# Editing a minibinder against a helix-turn-helix domain protein

The target was a helix-turn-helix domain protein.

Target sequence: MRKASENIRAILAENIRNFRHKKNFSQEELAEKCGLHRTYIGSVERGERNVTLSTLEVLASTLGVSVPELLSKDARP

Starting binder: SEEEEEAIELLAEIAEAVKNADDPEIKERFKALQKEFYARLLEIMAGIDAARSEEDFNRQESRLKDLNAEFQRRLQEIKEEAAQ

Co-folded model of the target and the binder:
């Protein structure tokens, strides 16, 4: 049976990708603004990685949204 | 940790409940729960970051486990009232 964390990874991946595109950031630009590696951003956007709360906070702040918004299904920029 | 992952999952579950609530009174109860949970979660996570000993770390992880259990119960209670 699939873990709930796999569903959260998919929701987060889609939301980060959508919000990043709204800001016109490349993965590299988002990574630079967050203090993260580009490959880390790529893995998150492919749903391959869980993130910590601290990483969620940096991502949300950089993208101009809240952490609950990043975790919400069907979130819209 | 497993407790942090559970907390993030609970955050997402509460956010979904807020989004899906049709009754404004129920929606505001979910929003209040969300605000309280997030604030207490951040406080515990700051304590984990500041832990200087295994005992301090274990105490903060126990607090996180208890927080998760408390808010899972409170979320379910609001959902049950909404279903009446």
């Amino acid at each position: 049976m699939r873990k709930a964390s796999e569903n959260i990874r998919a929701i987060l991946a889609e939301n980060i990708r959508n919000f990043r595109h709204k800001k016109n950031f490349s993965q590299e630009e988002l990574a630079e603004k967050c203090g993260l590696h580009r490959t880390y951003i790529g893995s998150v956007e492919r749903g391959e990685r869980n993130v910590t709360l601290s990483t969620l906070e940096v991502l949300a702040s950089t993208l101009g949204v809240s952490v609950p918004e990043l975790l919400s299904k069907d979130a819209r920029p | 940790s497993e407790e942090e992952e559970e907390a993030i999952e609970l955050l997402a579950e509460i956010a979904e409940a807020v989004k899906n609530a049709d009754d404004p009174e129920i929606k505001e109860r979910f929003k209040a729960l969300q605000k309280e949970f997030y604030a207490r979660l951040l406080e515990i996570m700051a304590g984990i970051d500041a832990a200087r000993s295994e005992e301090d770390f274990n105490r903060q992880e126990s607090r996180l486990k208890d927080l998760n259990a408390e808010f899972q119960r409170r979320l379910q209670e609001i959902k049950e009232e909404a279903a009446q």

All structures and effects on binding were computed predictions, and none was measured.

## Design 1: Leu11→Ala, Gln34→Leu

Binder Leu11, in helix 1, rested on target Leu71, and Gln34, in helix 2, on target Pro68. The modelled interface after these edits was plausibly far less stable, so the start remained the running best. No reliable pose emerged. Shortening Leu11 may have removed needed hydrophobic packing, though neither edit was tested alone.

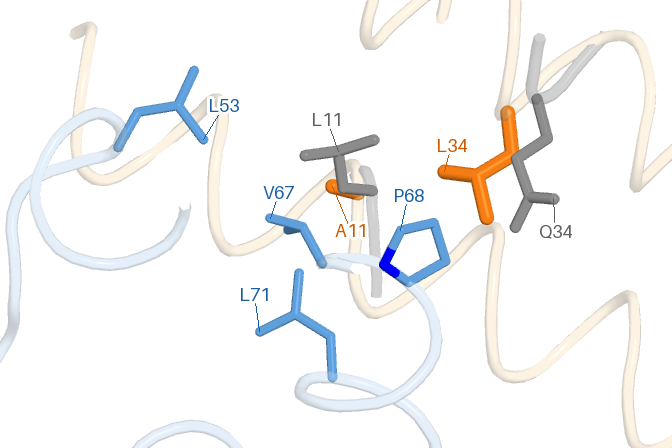
Leu11→Ala and Gln34→Leu near target Pro68 and Leu71, with old side chains gray, new ones orange and target residues blue. Throughout, dashed lines are the polar contacts of just the one model drawn; the description keeps to bonds found in a majority of the models.

## Design 2: Glu5→Gln, Glu16→Gln

In helix 1, Glu5 grazed target Asn50 and Glu16 lay against target Lys73. With both edits, the binder was predicted to bind far more readily and became the running best. Gln5 settled against target Asn50, while Gln16 touched target Ser72 and Lys73 and hydrogen-bonded to the latter's backbone. Amides can donate hydrogen bonds that carboxylates cannot, which may suit these loops.

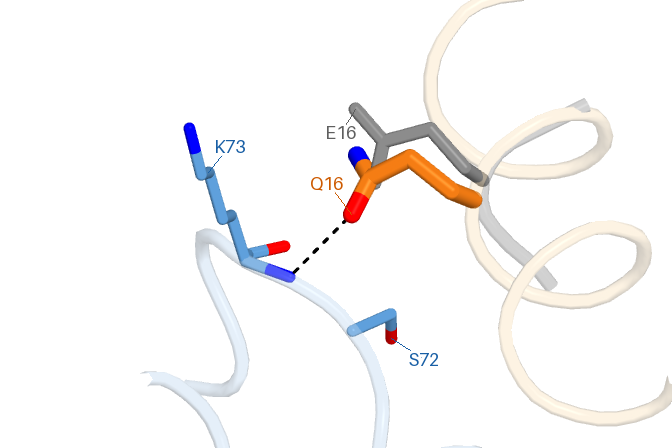
Glu16→Gln beside target Ser72 and Lys73.

## Design 3: Ala15→Trp, Tyr38→His

Ala15 in helix 1 touched target Pro68, and Tyr38 in helix 2 touched target Val67. By the model's reckoning, this variant was a much weaker binder, and it was dropped. Trp15 added contact with target Ser72, and His38 traded target Val67 for a hydrogen bond to target Glu57. Binder Gln16 lost its backbone bond, perhaps displaced by the bulky indole.

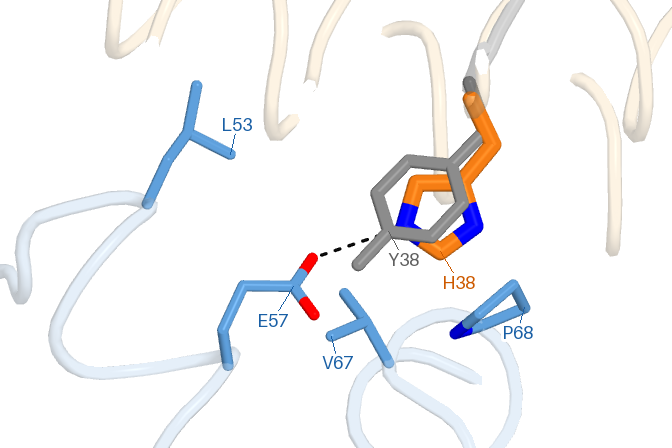
Tyr38→His near target Glu57 and Val67.

## Design 4: Ile8→Gln, Leu42→Ile

Binder Ile8, in helix 1, sat among target Thr52, Leu53, Leu56 and Leu71; Leu42, in helix 2, brushed target Leu53 and Glu57. The predicted consequence for complex formation was a large loss, and neither edit was kept. Gln8 bonded to the target Val51 backbone but left Thr52 and Leu71, while Ile42 met target Glu57. Burying an amide among leucines was probably costly.

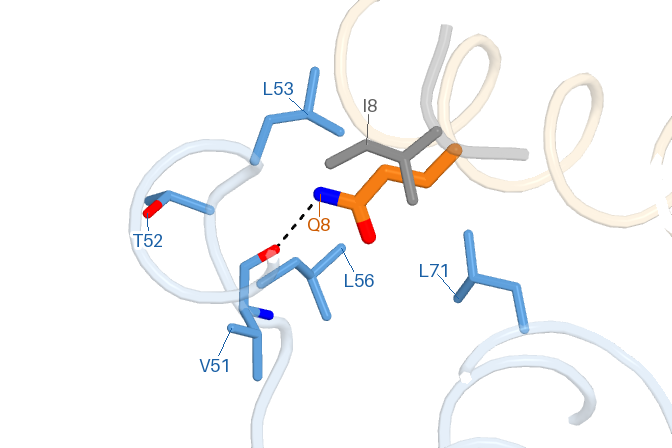
Ile8→Gln among target Val51, Leu53, Leu56 and Leu71.

## Design 5: Glu9→Asp, Lys19→Gly

In helix 1, Glu9 formed a salt bridge with target Arg2, hydrogen-bonded to target Ser5 and touched target Ile8. Lys19 bonded to target Ser72 and the Asp74 backbone. As modelled, the edits likely disfavored complex formation strongly, and were discarded. Both new residues only skimmed the target, suggesting insufficient reach; glycine may also have loosened the helix.

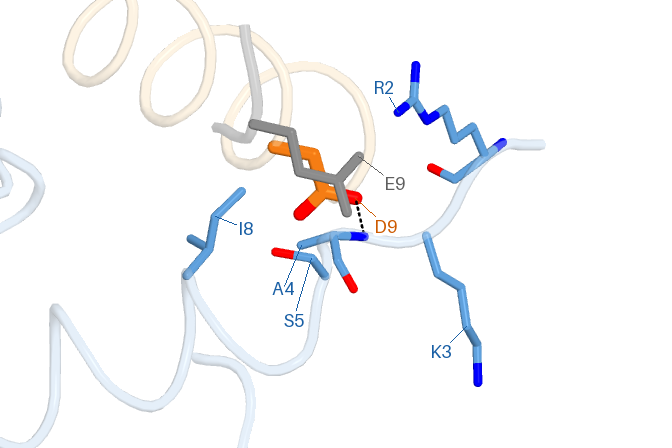
Glu9→Asp near target Arg2, Ser5 and Ile8.

## Design 6: Tyr38→Phe, Leu42→Phe

Tyr38 leaned on target Val67, and Leu42 lightly touched target Leu53 and Glu57. Swapped into the running best, the phenylalanines impaired predicted binding and were not retained. Phe38 still met target Val67, Phe42 met target Glu57, and polar contacts appeared elsewhere. The contacts did not explain the decline.

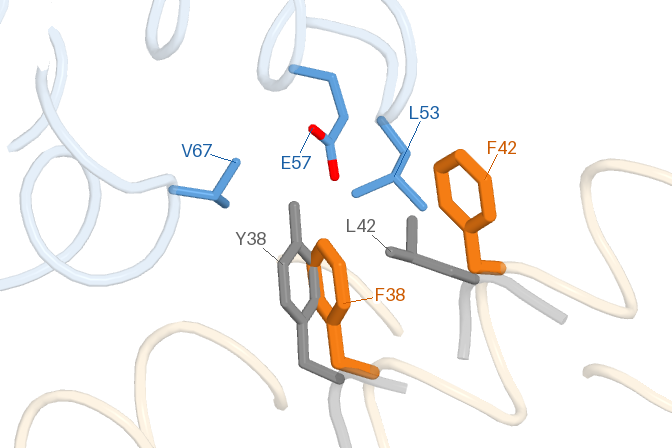
Tyr38→Phe and Leu42→Phe with target Leu53, Glu57 and Val67.

## Design 7: Glu9→Lys, Leu42→Tyr

Glu9 engaged target Arg2, Ser5 and Ile8, while Leu42 skimmed target Leu53 and Glu57. The computed interface was plausibly less stable after the edits, leaving the running best unchanged. Lys9 retained only target Ile8, and Tyr42 lay against target Glu57. Losing the salt bridge and hydrogen bond probably contributed.

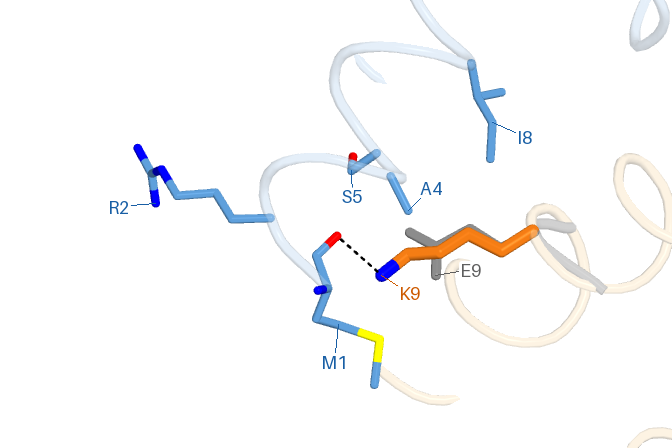
Glu9→Lys near target Arg2, Ser5 and Ile8.

## Design 8: Glu4→Ile, Ala15→Leu

Glu4, early in helix 1, touched target Thr52 and bonded to the target Leu53 backbone; Ala15 faced target Pro68. The edited binder was expected to bind far less readily and was set aside. It could not be placed with confidence. As with tryptophan, a larger residue at binder position 15 may not have fitted.

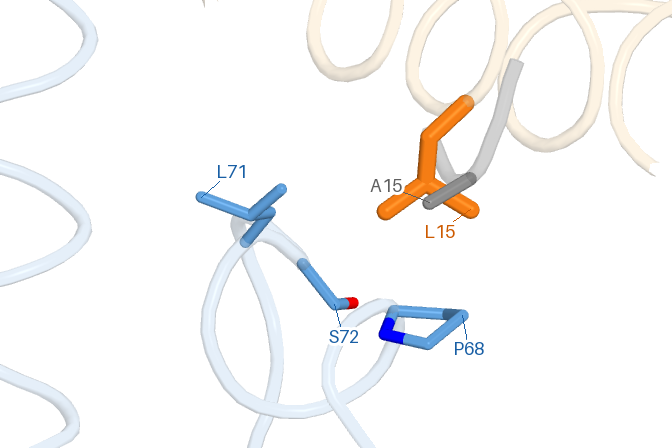
Ala15→Leu beside target Pro68, Leu71 and Ser72.

## Design 9: Glu2→Gln, Ala12→Ile

In helix 1, Glu2 made no lasting contact, while Ala12 nestled against target Ile8 and Leu71. The model rated this variant a far weaker binder than the running best, which stood. Ile12 additionally reached target Ile11, but binder Ile8 lost target Leu71 and binder Ala15 lost target Pro68. The branched side chain may have propped the helix away.

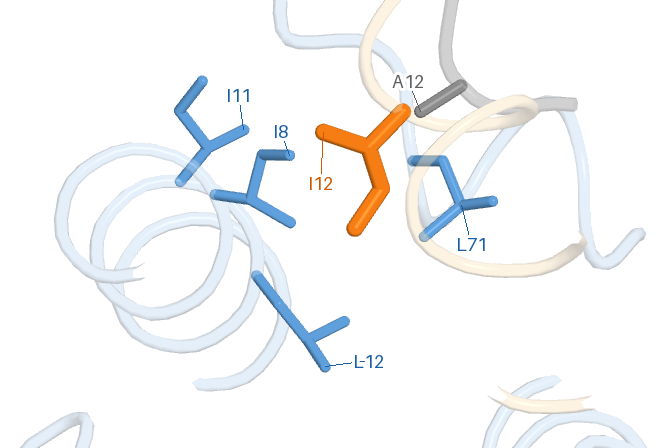
Ala12→Ile among target Ile8, Ile11 and Leu71.

## Design 10: Glu9→Arg, Leu42→Tyr

Glu9 had polar links to target Arg2 and Ser5, and Leu42 grazed target Leu53 and Glu57. The computed consequence for complex formation was a loss, so the pair was dropped. Arg9 rested on target Ala4 and Ile8 without either link, and Tyr42 scarcely reached target Glu57. A positive charge near target Arg2 again seemed unsuitable, although both charge reversals shared Tyr42.

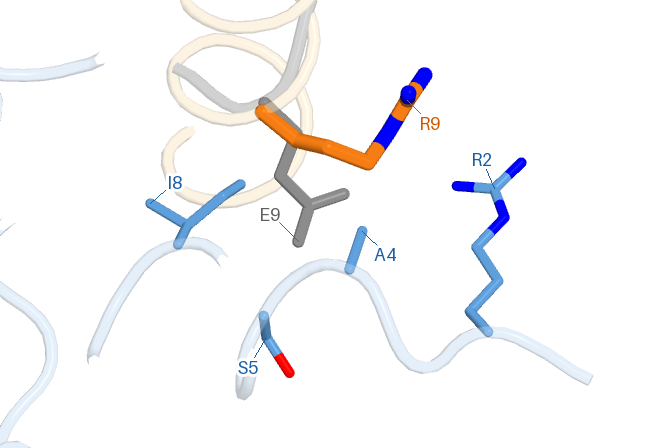
Glu9→Arg near target Arg2, Ala4 and Ile8.

## Design 11: Ala12→Leu, Glu43→Ser

Ala12 touched target Ile8 and Leu71; Glu43, in helix 2, had no consistent partner on the target. The edits were predicted to disfavor complex formation heavily and were not kept. Leu12 reached target Ile11, but binder Ala15, Gln16 and Lys19 each lost a contact. This echoed isoleucine and suggested crowding.

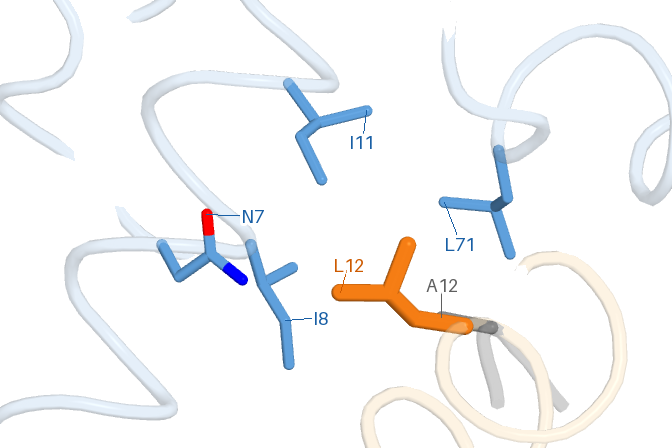
Ala12→Leu among target Ile8, Ile11 and Leu71.

## Design 12: Glu2→Val, Glu4→Lys

Glu2 had no stable contact, whereas Glu4 held target Thr52 and the Leu53 backbone. Introduced into the running best, the edits left predicted binding about the same and were not adopted. Neither new residue engaged the target steadily. Glu4's contacts therefore looked dispensable, pointing toward Leu15 as the problem in design 8.

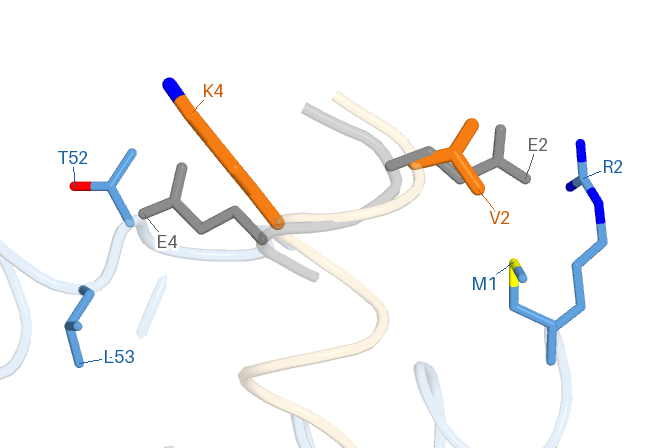
Glu4→Lys and Glu2→Val with target Arg2, Thr52 and Leu53.

## Design 13: Gln16→Glu, Leu41→Tyr

Gln16 engaged target Ser72 and Lys73, and Leu41, in helix 2, lay on target Leu53. The modelled interface afterward was plausibly much less stable, and the running best stood. Without a dependable pose, the cause stayed unclear: either losing the amide donor or burying a hydroxyl could have mattered.

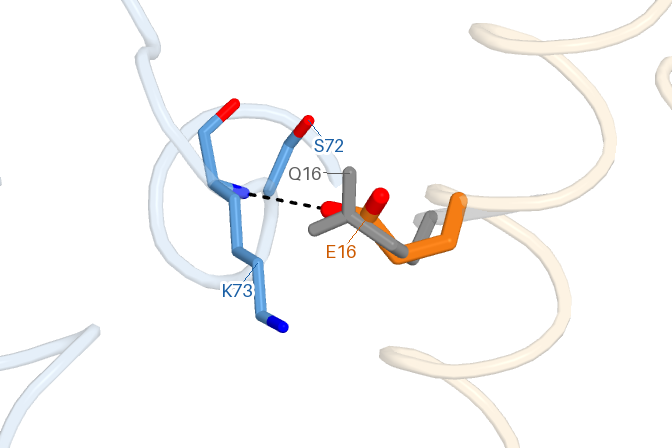
Gln16→Glu beside target Ser72 and Lys73.

## Design 14: Ala12→Gly, Leu41→Phe

Ala12 contacted target Ile8 and Leu71, and Leu41 contacted target Leu53. So edited, the binder was predicted to bind more readily and became the running best. Gly12 only brushed the target, and Phe41 stayed on target Leu53. Binder Gln5 and Glu9 gained hydrogen bonds to the backbones of target Val51 and Ser5, respectively. Glycine may have let helix 1 settle closer, or the ring may have covered the leucine better; the effects were not separated.

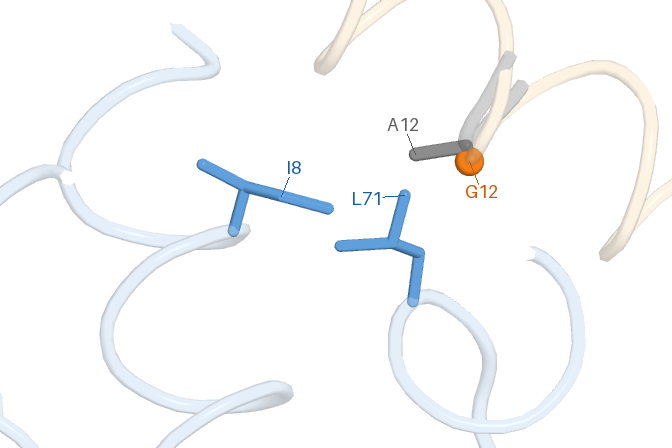
Ala12→Gly beside target Ile8 and Leu71.

## Design 15: Gln16→Glu, Lys19→Leu

Gln16 bonded to the target Lys73 backbone, while Lys19 bonded to target Ser72 and now formed a salt bridge with target Asp74. The predicted consequence for complex formation was a large loss, and both edits were discarded. Glu16 and Leu19 made only glancing contacts, probably because neither side chain could donate hydrogen bonds to this loop.

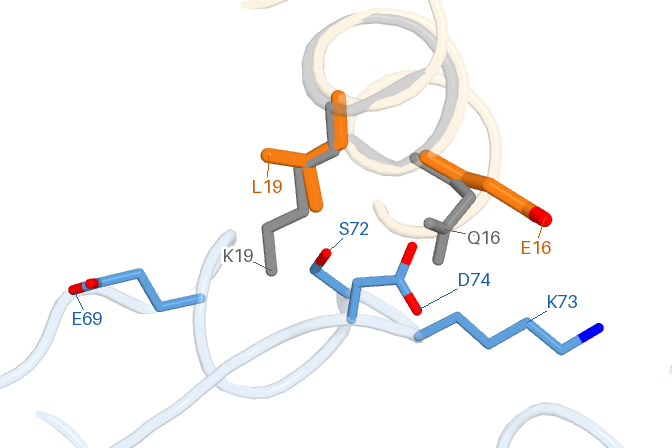
Lys19→Leu and Gln16→Glu with target Ser72, Lys73 and Asp74.

## Design 16: Lys31→Leu, Leu42→Lys

In helix 2, Lys31 had no persistent contact, and Leu42 now rested on target Leu53. In the model, the edits likely left complex formation about unaffected, and they were not carried forward. Leu31 stayed unengaged and Lys42 grazed target Leu53 and Glu57, suggesting that Leu42's packing contributed little.

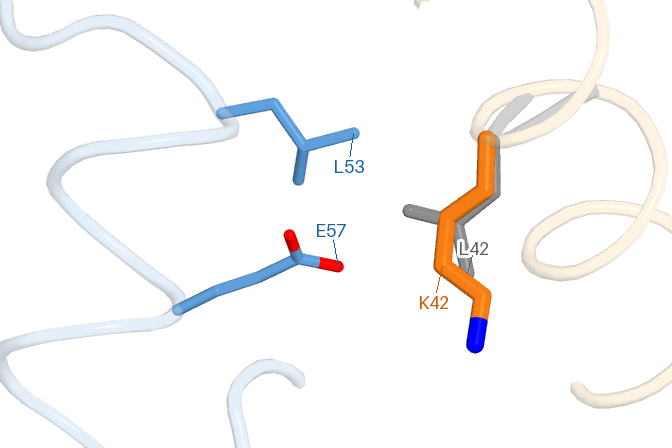
Leu42→Lys near target Leu53 and Glu57.

## The final design

Design 14 was the overall best, carrying Glu5→Gln, Ala12→Gly, Glu16→Gln and Leu41→Phe. Its interface was confidently modelled and predicted to be far better than the start's.

Final binder: SEEEQEAIELLGEIAQAVKNADDPEIKERFKALQKEFYARFLEIMAGIDAARSEEDFNRQESRLKDLNAEFQRRLQEIKEEAAQ

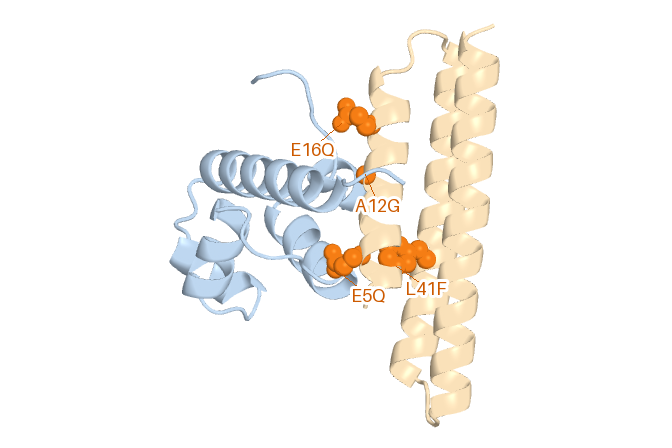
The final complex, with the target pale blue, the binder pale orange and side chains changed from the start as orange spheres.

## What this target wants

The predictions favored a hydrophobic center: binder Ile8 against target Leu56 and Leu71, Leu11 against target Leu71, and Phe41 against target Leu53. Binder Gln34 and Tyr38 covered target Pro68, with the tyrosine also touching target Val67 and hydrogen-bonding to target Glu57.

Around this, they favored long polar side chains: glutamines at binder positions 5 and 16 to bond with loop backbones, glutamate at 9 near target Arg2 and Ser5, and lysine at 19 for target Ser72 and Asp74. Small residues suited binder positions 12 and 15, while 2, 4, 31 and 42 tolerated some substitutions.

The predictions argued against bulk at binder positions 12 or 15, polarity at 8, shortening at 9, 11 or 19, positive charge at 9 and negative charge at 16. Because all edits came in pairs, each single-position preference remained an inference.